Client: The target is an alcohol dehydrogenase catalytic domain-containing protein from Streptomyces mirabilis.

Target sequence: MFSGKAWRVERFGTPREAVRLQDMTWEEPKPGQVLIRVRTAGTGFPDLLRATGRFPLLGDPPFGLGEEATGEVVAVPPGSRFAPGDRATRITGFLEGWGGYAQYTYLREVSAVRARPRP

Starting minibinder: MEDWYVELAEFIAEEAKKGNSFDGTYILFSPKGKTVFLVVSDNEARFFYLTDDGDIEEIESLSEV

Structure prediction before any mutation:
């Protein structure tokens, strides 16, 4: 279990109205997740649509921001193709409410790639 | 809606100066489509953008891009 801070959308609205820095915990990753300590996070048009209530498949607040993230792997489920210490990038579990604007997040393992290849 | 990224970045930067932050780099887009980096470190926030030539330049205001 990891603890840290995350930027969360708590309601639909402007960033000032809706976005809050929250204390959070991250439990051990489930199959299909890779838990990373975030170094860099990105947002895109889907994040904008979601935060303004215009992305209906993603549900209502609260949820995280940042559909892409890069960082150091800190935990993986059994049988994962990643290991603690790897650098990993790509898509967060944003459909499940996880975002990269956080000290930790879950990457979606099926999209994740190592930031540099292993020999 | 088109100002949402600017408002988000400015809000995060304002909060960092108050001590409400964690270190990290946020990648986002300006209204004109430029790639912008917001770098937060030690409760300081600095903005950069990626030029068309591939260089990184510091900016003082998101309205510049």
């Amino acid at each position: 279990m990891f603890s840290g801070k995350a930027w969360r959308v708590e309601r639909f609205g402007t960033p000032r109205e809706a976005v809050r820095l929250q204390d959070m915990t991250w439990e051990e990753p489930k199959p299909g997740q890779v838990l990373i300590r975030v170094r860099t996070a990105g947002t895109g048009f889907p994040d904008l649509l979601r935060a303004t209530g215009r992305f209906p498949l993603l549900g209502d607040p609260p949820f995280g921001l940042g559909e892409e993230a890069t960082g150091e792997v800190v935990a993986v489920p059994p049988g994962s193709r990643f290991a603690p210490g790897d650098r990993a990038t790509r898509i967060t579990g944003f459909l499940e409410g996880w975002g990269g604007y956080a000290q930790y997040t879950y990457l979606r393992e099926v999209s994740a790639v190592r930031a540099r290849p292993r020999p | 809606m088109e100002d949402w990224y600017v408002e988000l970045a400015e809000f995060i930067a304002e909060e960092a100066k108050k001590g409400n932050s964690f270190d990290g780099t946020y990648i986002l887009f300006s209204p004109k489509g430029k790639t912008v980096f917001l770098v937060v470190s030690d409760n300081e926030a600095r903005f950069f953008y990626l030029t068309d030539d591939g260089d990184i330049e510091e900016i003082e205001s998101l309205s510049e891009v």

Consultant: The structures and effects on binding all come from a prediction model, so they are plausible estimates rather than measurements.

Client: What does E7K/I12T do to the binder?

Consultant: Predicted affinity falls sharply, so the starting design remains the running best. In the binder's first helix, Glu7 rests against target Pro15, and Ile12 against target Trp7 and Tyr101. The variant has no reliable placement. Smaller, polar threonine may suit those aromatic rings poorly, though either edit could be responsible.

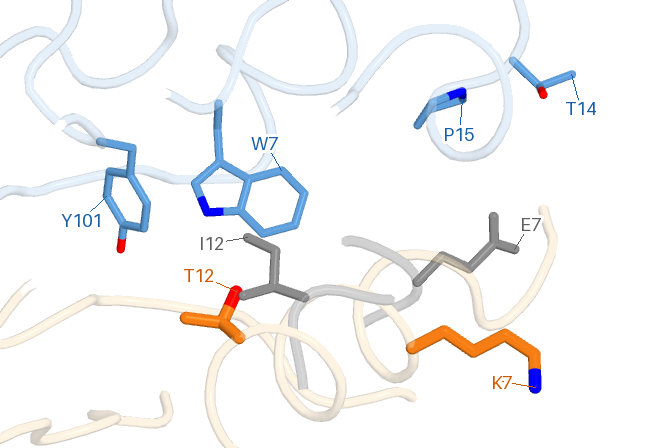
E7K/I12T near target Trp7, Pro15 and Tyr101, with old side chains gray, new ones orange and target residues blue. These views use one predicted model apiece and draw its polar contacts as dashes; the text follows the consensus of the predictions, so the two can differ.

Client: What about Y5F/F29P?

Consultant: This is predicted to improve binding and becomes the running best. Binder Tyr5 hydrogen-bonds to the backbone of target Gly44 and Phe45; phenylalanine, lacking the hydroxyl, packs against both, along with Thr43 and Leu48. Binder position 29 only grazes target Thr43 before and after. Better ring packing may explain the gain, but neither edit is isolated.

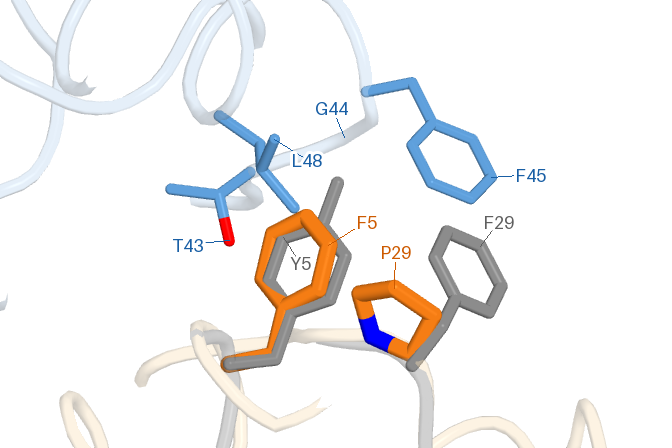
Y5F/F29P beside target Thr43, Gly44, Phe45 and Leu48.

Client: And E14Y/G24Q on top of that?

Consultant: The pair is predicted to be neutral and is not kept. Binder Glu14 loses its salt bridge to target Arg16, while the new Gln24 hydrogen-bonds to the backbone of target Gly100 and Ala102. These changes may cancel, or both may matter little.

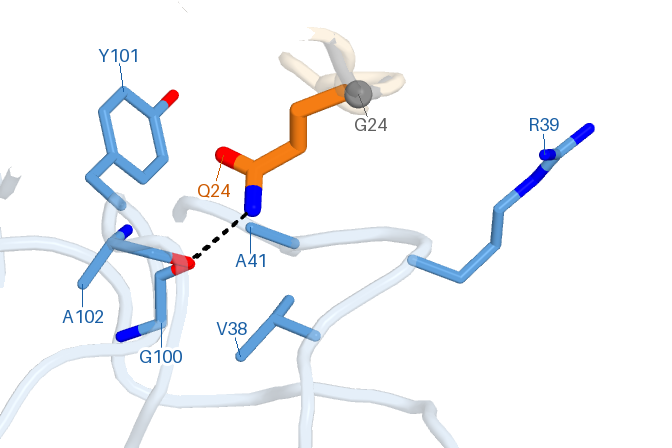
G24Q near target Arg39, Gly100 and Ala102.

Client: How does I12P/E15D fare?

Consultant: It is predicted to be strongly deleterious. Binder Ile12 and Glu15 both lean on target Trp7, and after the edits no dependable complex emerges. Proline lacks the backbone hydrogen a helix needs, making it the likelier cause, though the shorter aspartate may contribute.

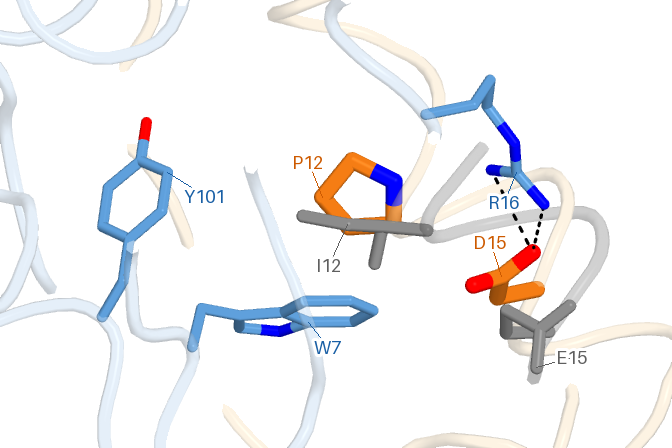
I12P/E15D near target Trp7, Arg16 and Tyr101.

Client: What happens with F5M alone?

Consultant: Predicted affinity falls. Binder Phe5 spans target Thr43, Gly44, Phe45 and Leu48, whereas methionine reaches only Thr43. A flexible chain seems to cover this patch less well than a flat ring.

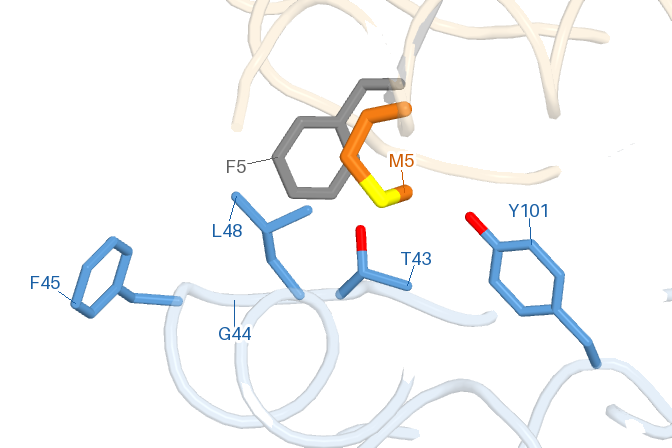
F5M beside target Thr43, Gly44, Phe45 and Leu48.

Client: Suppose the step is E7I/I12Y.

Consultant: That is predicted to impair binding severely. Binder Glu7 and Ile12 normally meet target Pro15, Trp7 and Tyr101, but this variant cannot be placed with confidence. Tyrosine may crowd the target's rings, although the edit at 7 could also matter.

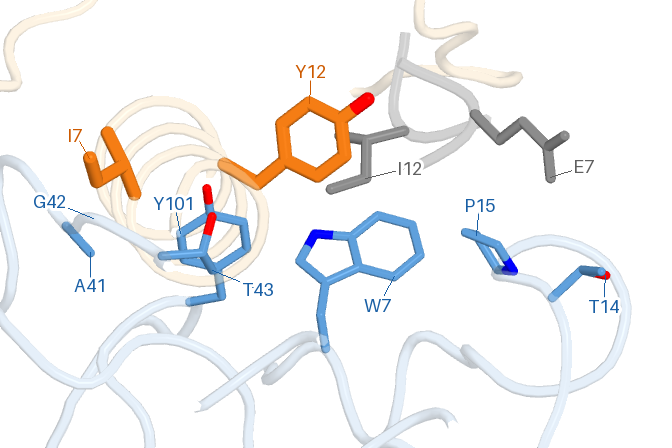
E7I/I12Y overlaid on the earlier pose, near target Trp7, Pro15 and Tyr101.

Client: And E14D/F22W?

Consultant: Predicted affinity holds about level, and neither edit is kept. Binder Asp14 preserves the salt bridge to target Arg16. In the binder's loop, Trp22 retains phenylalanine's contacts with target Lys5, Trp7, Leu21, Ala102 and Gln103 and adds Tyr101, so there appears to be room for a larger ring.

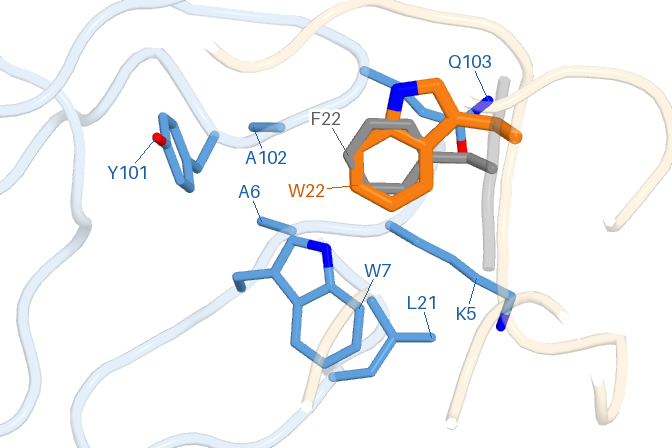
F22W among target Lys5, Trp7, Leu21, Tyr101 and Gln103.

Client: What about E14R/F22Y?

Consultant: This is also predicted to be neutral, leaving the running best unchanged. Binder Arg14 finds no lasting partner, while Tyr22 keeps most of the ring packing and hydrogen-bonds to the backbone of target Tyr101 and Ala102. The salt bridge looks dispensable, unless those bonds compensate for it.

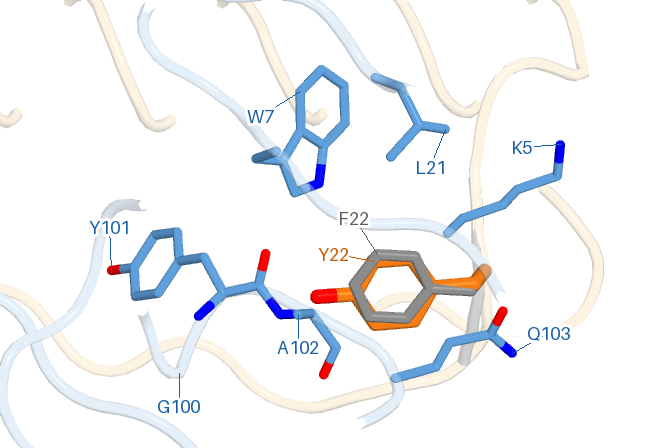
F22Y among target Trp7, Leu21, Tyr101 and Ala102.

Client: How does L8Q/Y26V compare?

Consultant: It is predicted to impair binding. Binder Leu8 touches target Pro15, Val19 and Leu65; glutamine keeps only Pro15. On the binder's strand, Val26 still meets target Tyr101 but loses tyrosine's packing and hydrogen bond with target Trp7. Either loss of nonpolar contact could account for the result.

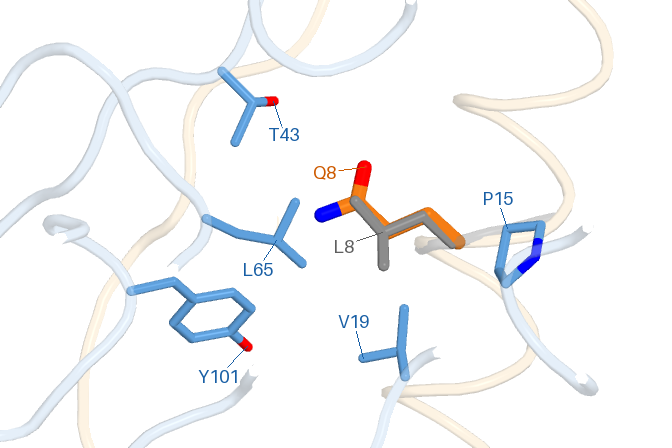
L8Q near target Pro15, Val19 and Leu65.

Client: What does G24A do?

Consultant: Predicted affinity rises, and Ala24 joins Phe5 and Pro29 in the running best. Like glycine, it only brushes target Arg39, so its own contacts do not explain the gain. Alanine may steady the binder's strand. Elsewhere, binder Trp4 picks up target Asp47, and binder Leu8 reaches target Tyr101.

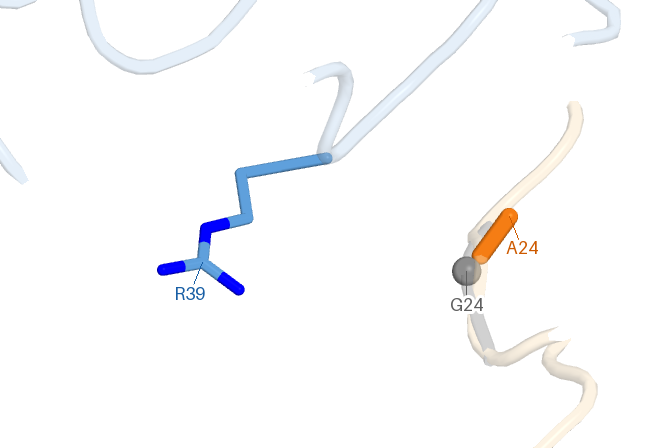
G24A beside target Arg39.

Client: And F11Y?

Consultant: The edit is predicted to be deleterious. Binder Phe11 lies against target Arg16 and Val19. Tyrosine adds packing with target Trp7 and Pro15, plus hydrogen bonds to Arg20 and the Val19 backbone. Those gains do not explain the drop; perhaps stripping water from the hydroxyl is costly, or a backbone hydrogen bond lost between binder Ile27 and target Thr43 matters.

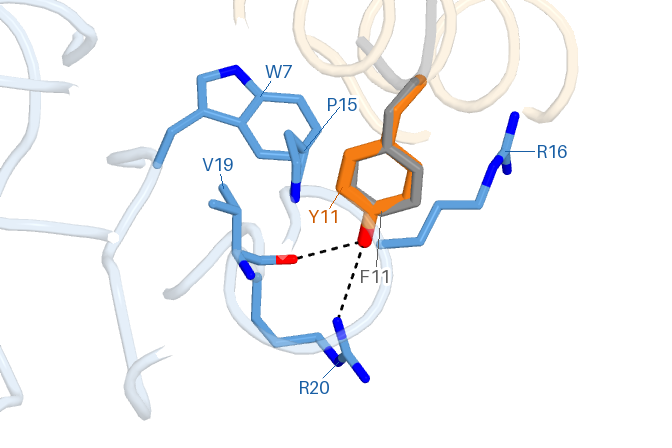
F11Y near target Trp7, Arg16, Val19 and Arg20.

Client: What comes of L28Q?

Consultant: Predicted affinity falls steeply. Binder Leu28 sits against target Thr43, and with glutamine no trustworthy arrangement is found. This single edit suggests the strand needs a nonpolar side chain here, for the interface or for the binder's own fold.

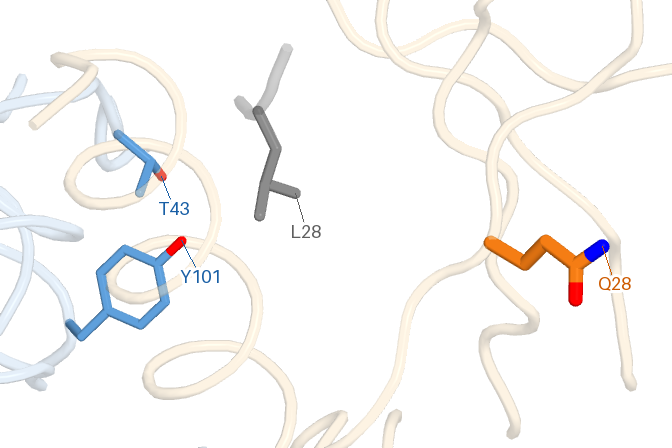
L28Q overlaid on the earlier pose, near target Thr43 and Tyr101.

Client: How about F5L/L8K?

Consultant: Together they are predicted to impair binding greatly. Binder Leu5 keeps target Thr43 but loses Gly44 and Leu48. Binder Lys8 gives up target Pro15 and Leu65 for a hydrogen bond to Thr43 and a salt bridge with Asp47. These polar links probably cannot repay placing a charge in a largely nonpolar site.

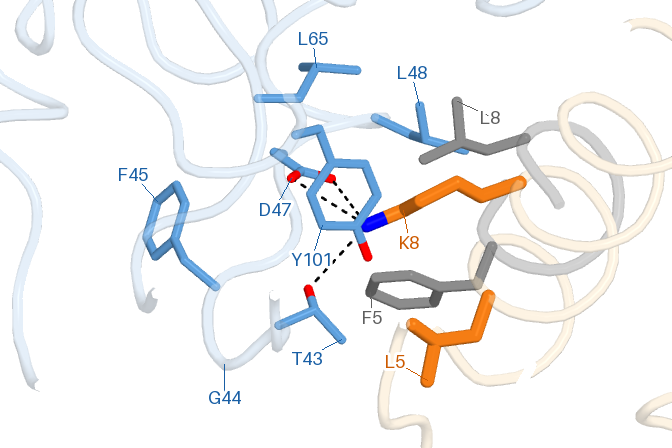
F5L/L8K near target Thr43, Asp47, Leu48 and Leu65.

Client: And F5L/I27V?

Consultant: Predicted affinity hardly moves, so the running best stands. Binder Leu5 now touches only target Leu48. Binder Val27 loses isoleucine's packing with target Thr40 but keeps the backbone bonds to Ala41 and Thr43. Leucine at 5 is thus tolerable in this pairing, pointing to lysine as the main problem in the previous step.

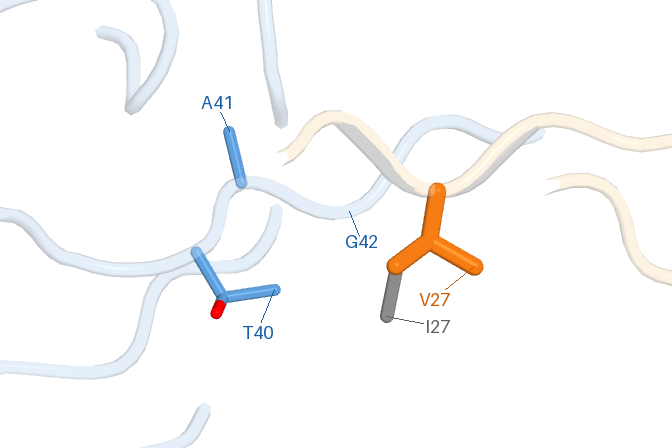
I27V beside target Thr40, Ala41 and Gly42.

Client: What is the effect of F22V/A24V?

Consultant: It is predicted to be highly deleterious, with no credible bound structure. Valine probably cannot fill the space binder Phe22 occupies around target Trp7 and Leu21. Branching at binder position 24, near target Arg39, may also interfere.

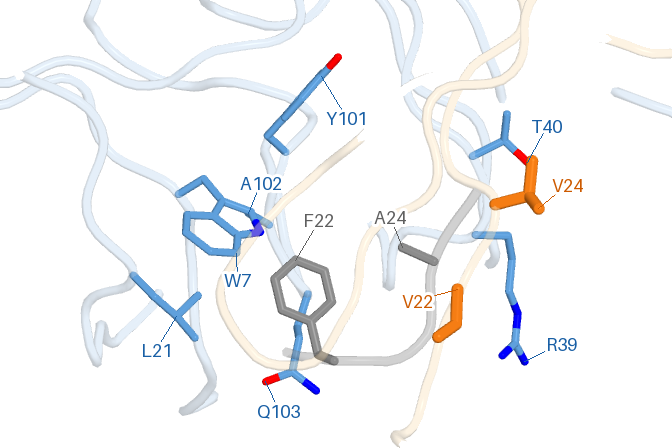
F22V/A24V overlaid on the earlier pose, near target Trp7, Leu21 and Arg39.

Client: And L8E/S21P?

Consultant: Predicted affinity falls a long way, and the binder's placement becomes uncertain. Glutamate puts a charge where binder Leu8 meets target Pro15, Leu65 and Tyr101, echoing the other polar replacements there. Binder Ser21 only skims target Lys5 and Leu21, but proline could distort its loop.

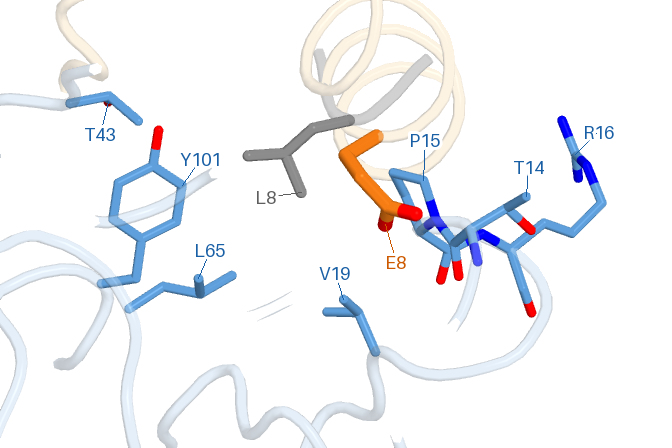
L8E overlaid on the earlier pose, near target Pro15, Leu65 and Tyr101.

Client: What about F5M/S21M?

Consultant: This step is predicted to impair binding badly. Binder Met5 keeps target Thr43 and Leu48 but loses Gly44, while binder Met21 reaches target Trp7. Methionine at 5 is already unfavorable alone, and the loop edit may add to the cost despite its new contact.

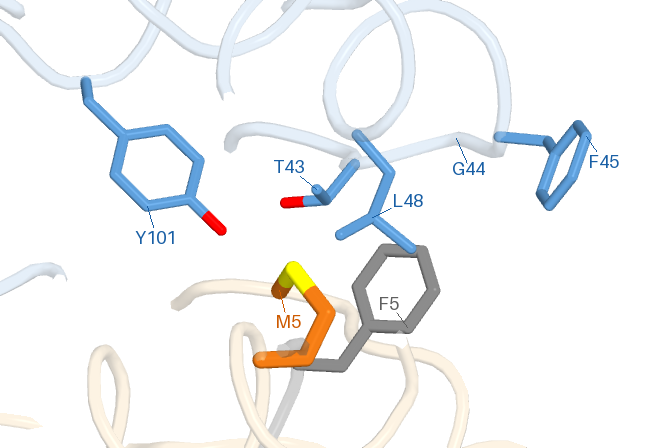
F5M near target Thr43, Gly44 and Leu48.

Client: How does M1S/Y26F fare?

Consultant: It is predicted to be beneficial, and both edits are kept. Binder Phe26 loses tyrosine's hydrogen bond to target Trp7 but still packs against Trp7 and Tyr101, suggesting the ring matters more than the hydroxyl. Binder Ser1 grazes target Leu48, where methionine has no stable contact. The credit cannot be divided between them.

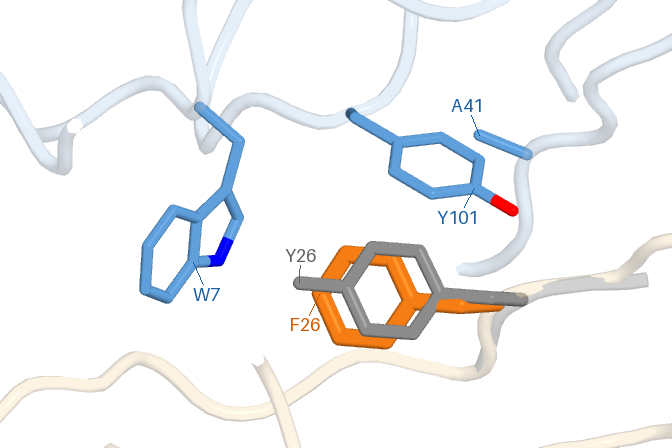
Y26F beside target Trp7, Ala41 and Tyr101.

Client: Which design is best overall?

Consultant: The one carrying M1S/Y5F/G24A/Y26F/F29P, with a confidently modelled interface and predicted affinity far above the start.

Its sequence: SEDWFVELAEFIAEEAKKGNSFDATFILPSPKGKTVFLVVSDNEARFFYLTDDGDIEEIESLSEV

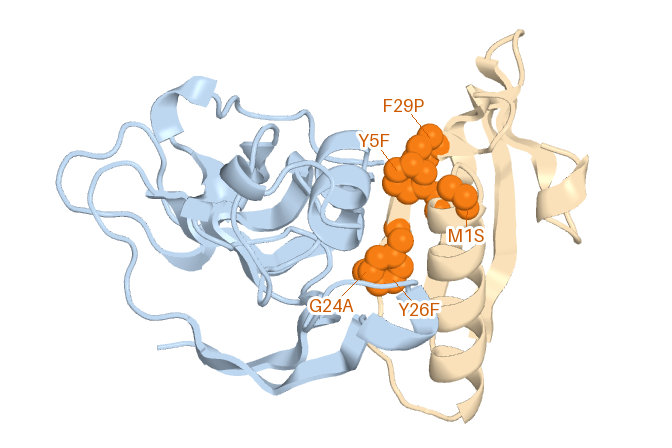
The final complex, with the target pale blue, the binder pale orange and side chains changed from the start as orange spheres.

Client: So what does this target want from a binder?

Consultant: The predictions favor a nonpolar helix face beside a strand whose Thr25 and Ile27 pair with the backbone of target Arg39, Ala41 and Thr43. On that helix, Trp4 and Phe5 cover the area around target Leu48, Leu8 meets target Pro15 and Leu65, and Phe11 lies on target Arg16 and Val19. Binder Ile12, Phe26 and an aromatic residue at 22 surround target Trp7. The binder's strand also does best with alanine at 24 and leucine at 28, while its position 14 appears tolerant.

In the binder, the predictions argue against methionine at 5, tyrosine at 11 and glutamine at 28. Paired edits, with less certainty, warn against polar or charged residues at 8, replacing Ile12, and shrinking Phe22. Overall, they reward well-fitted nonpolar side chains more than added hydrogen bonds or salt bridges.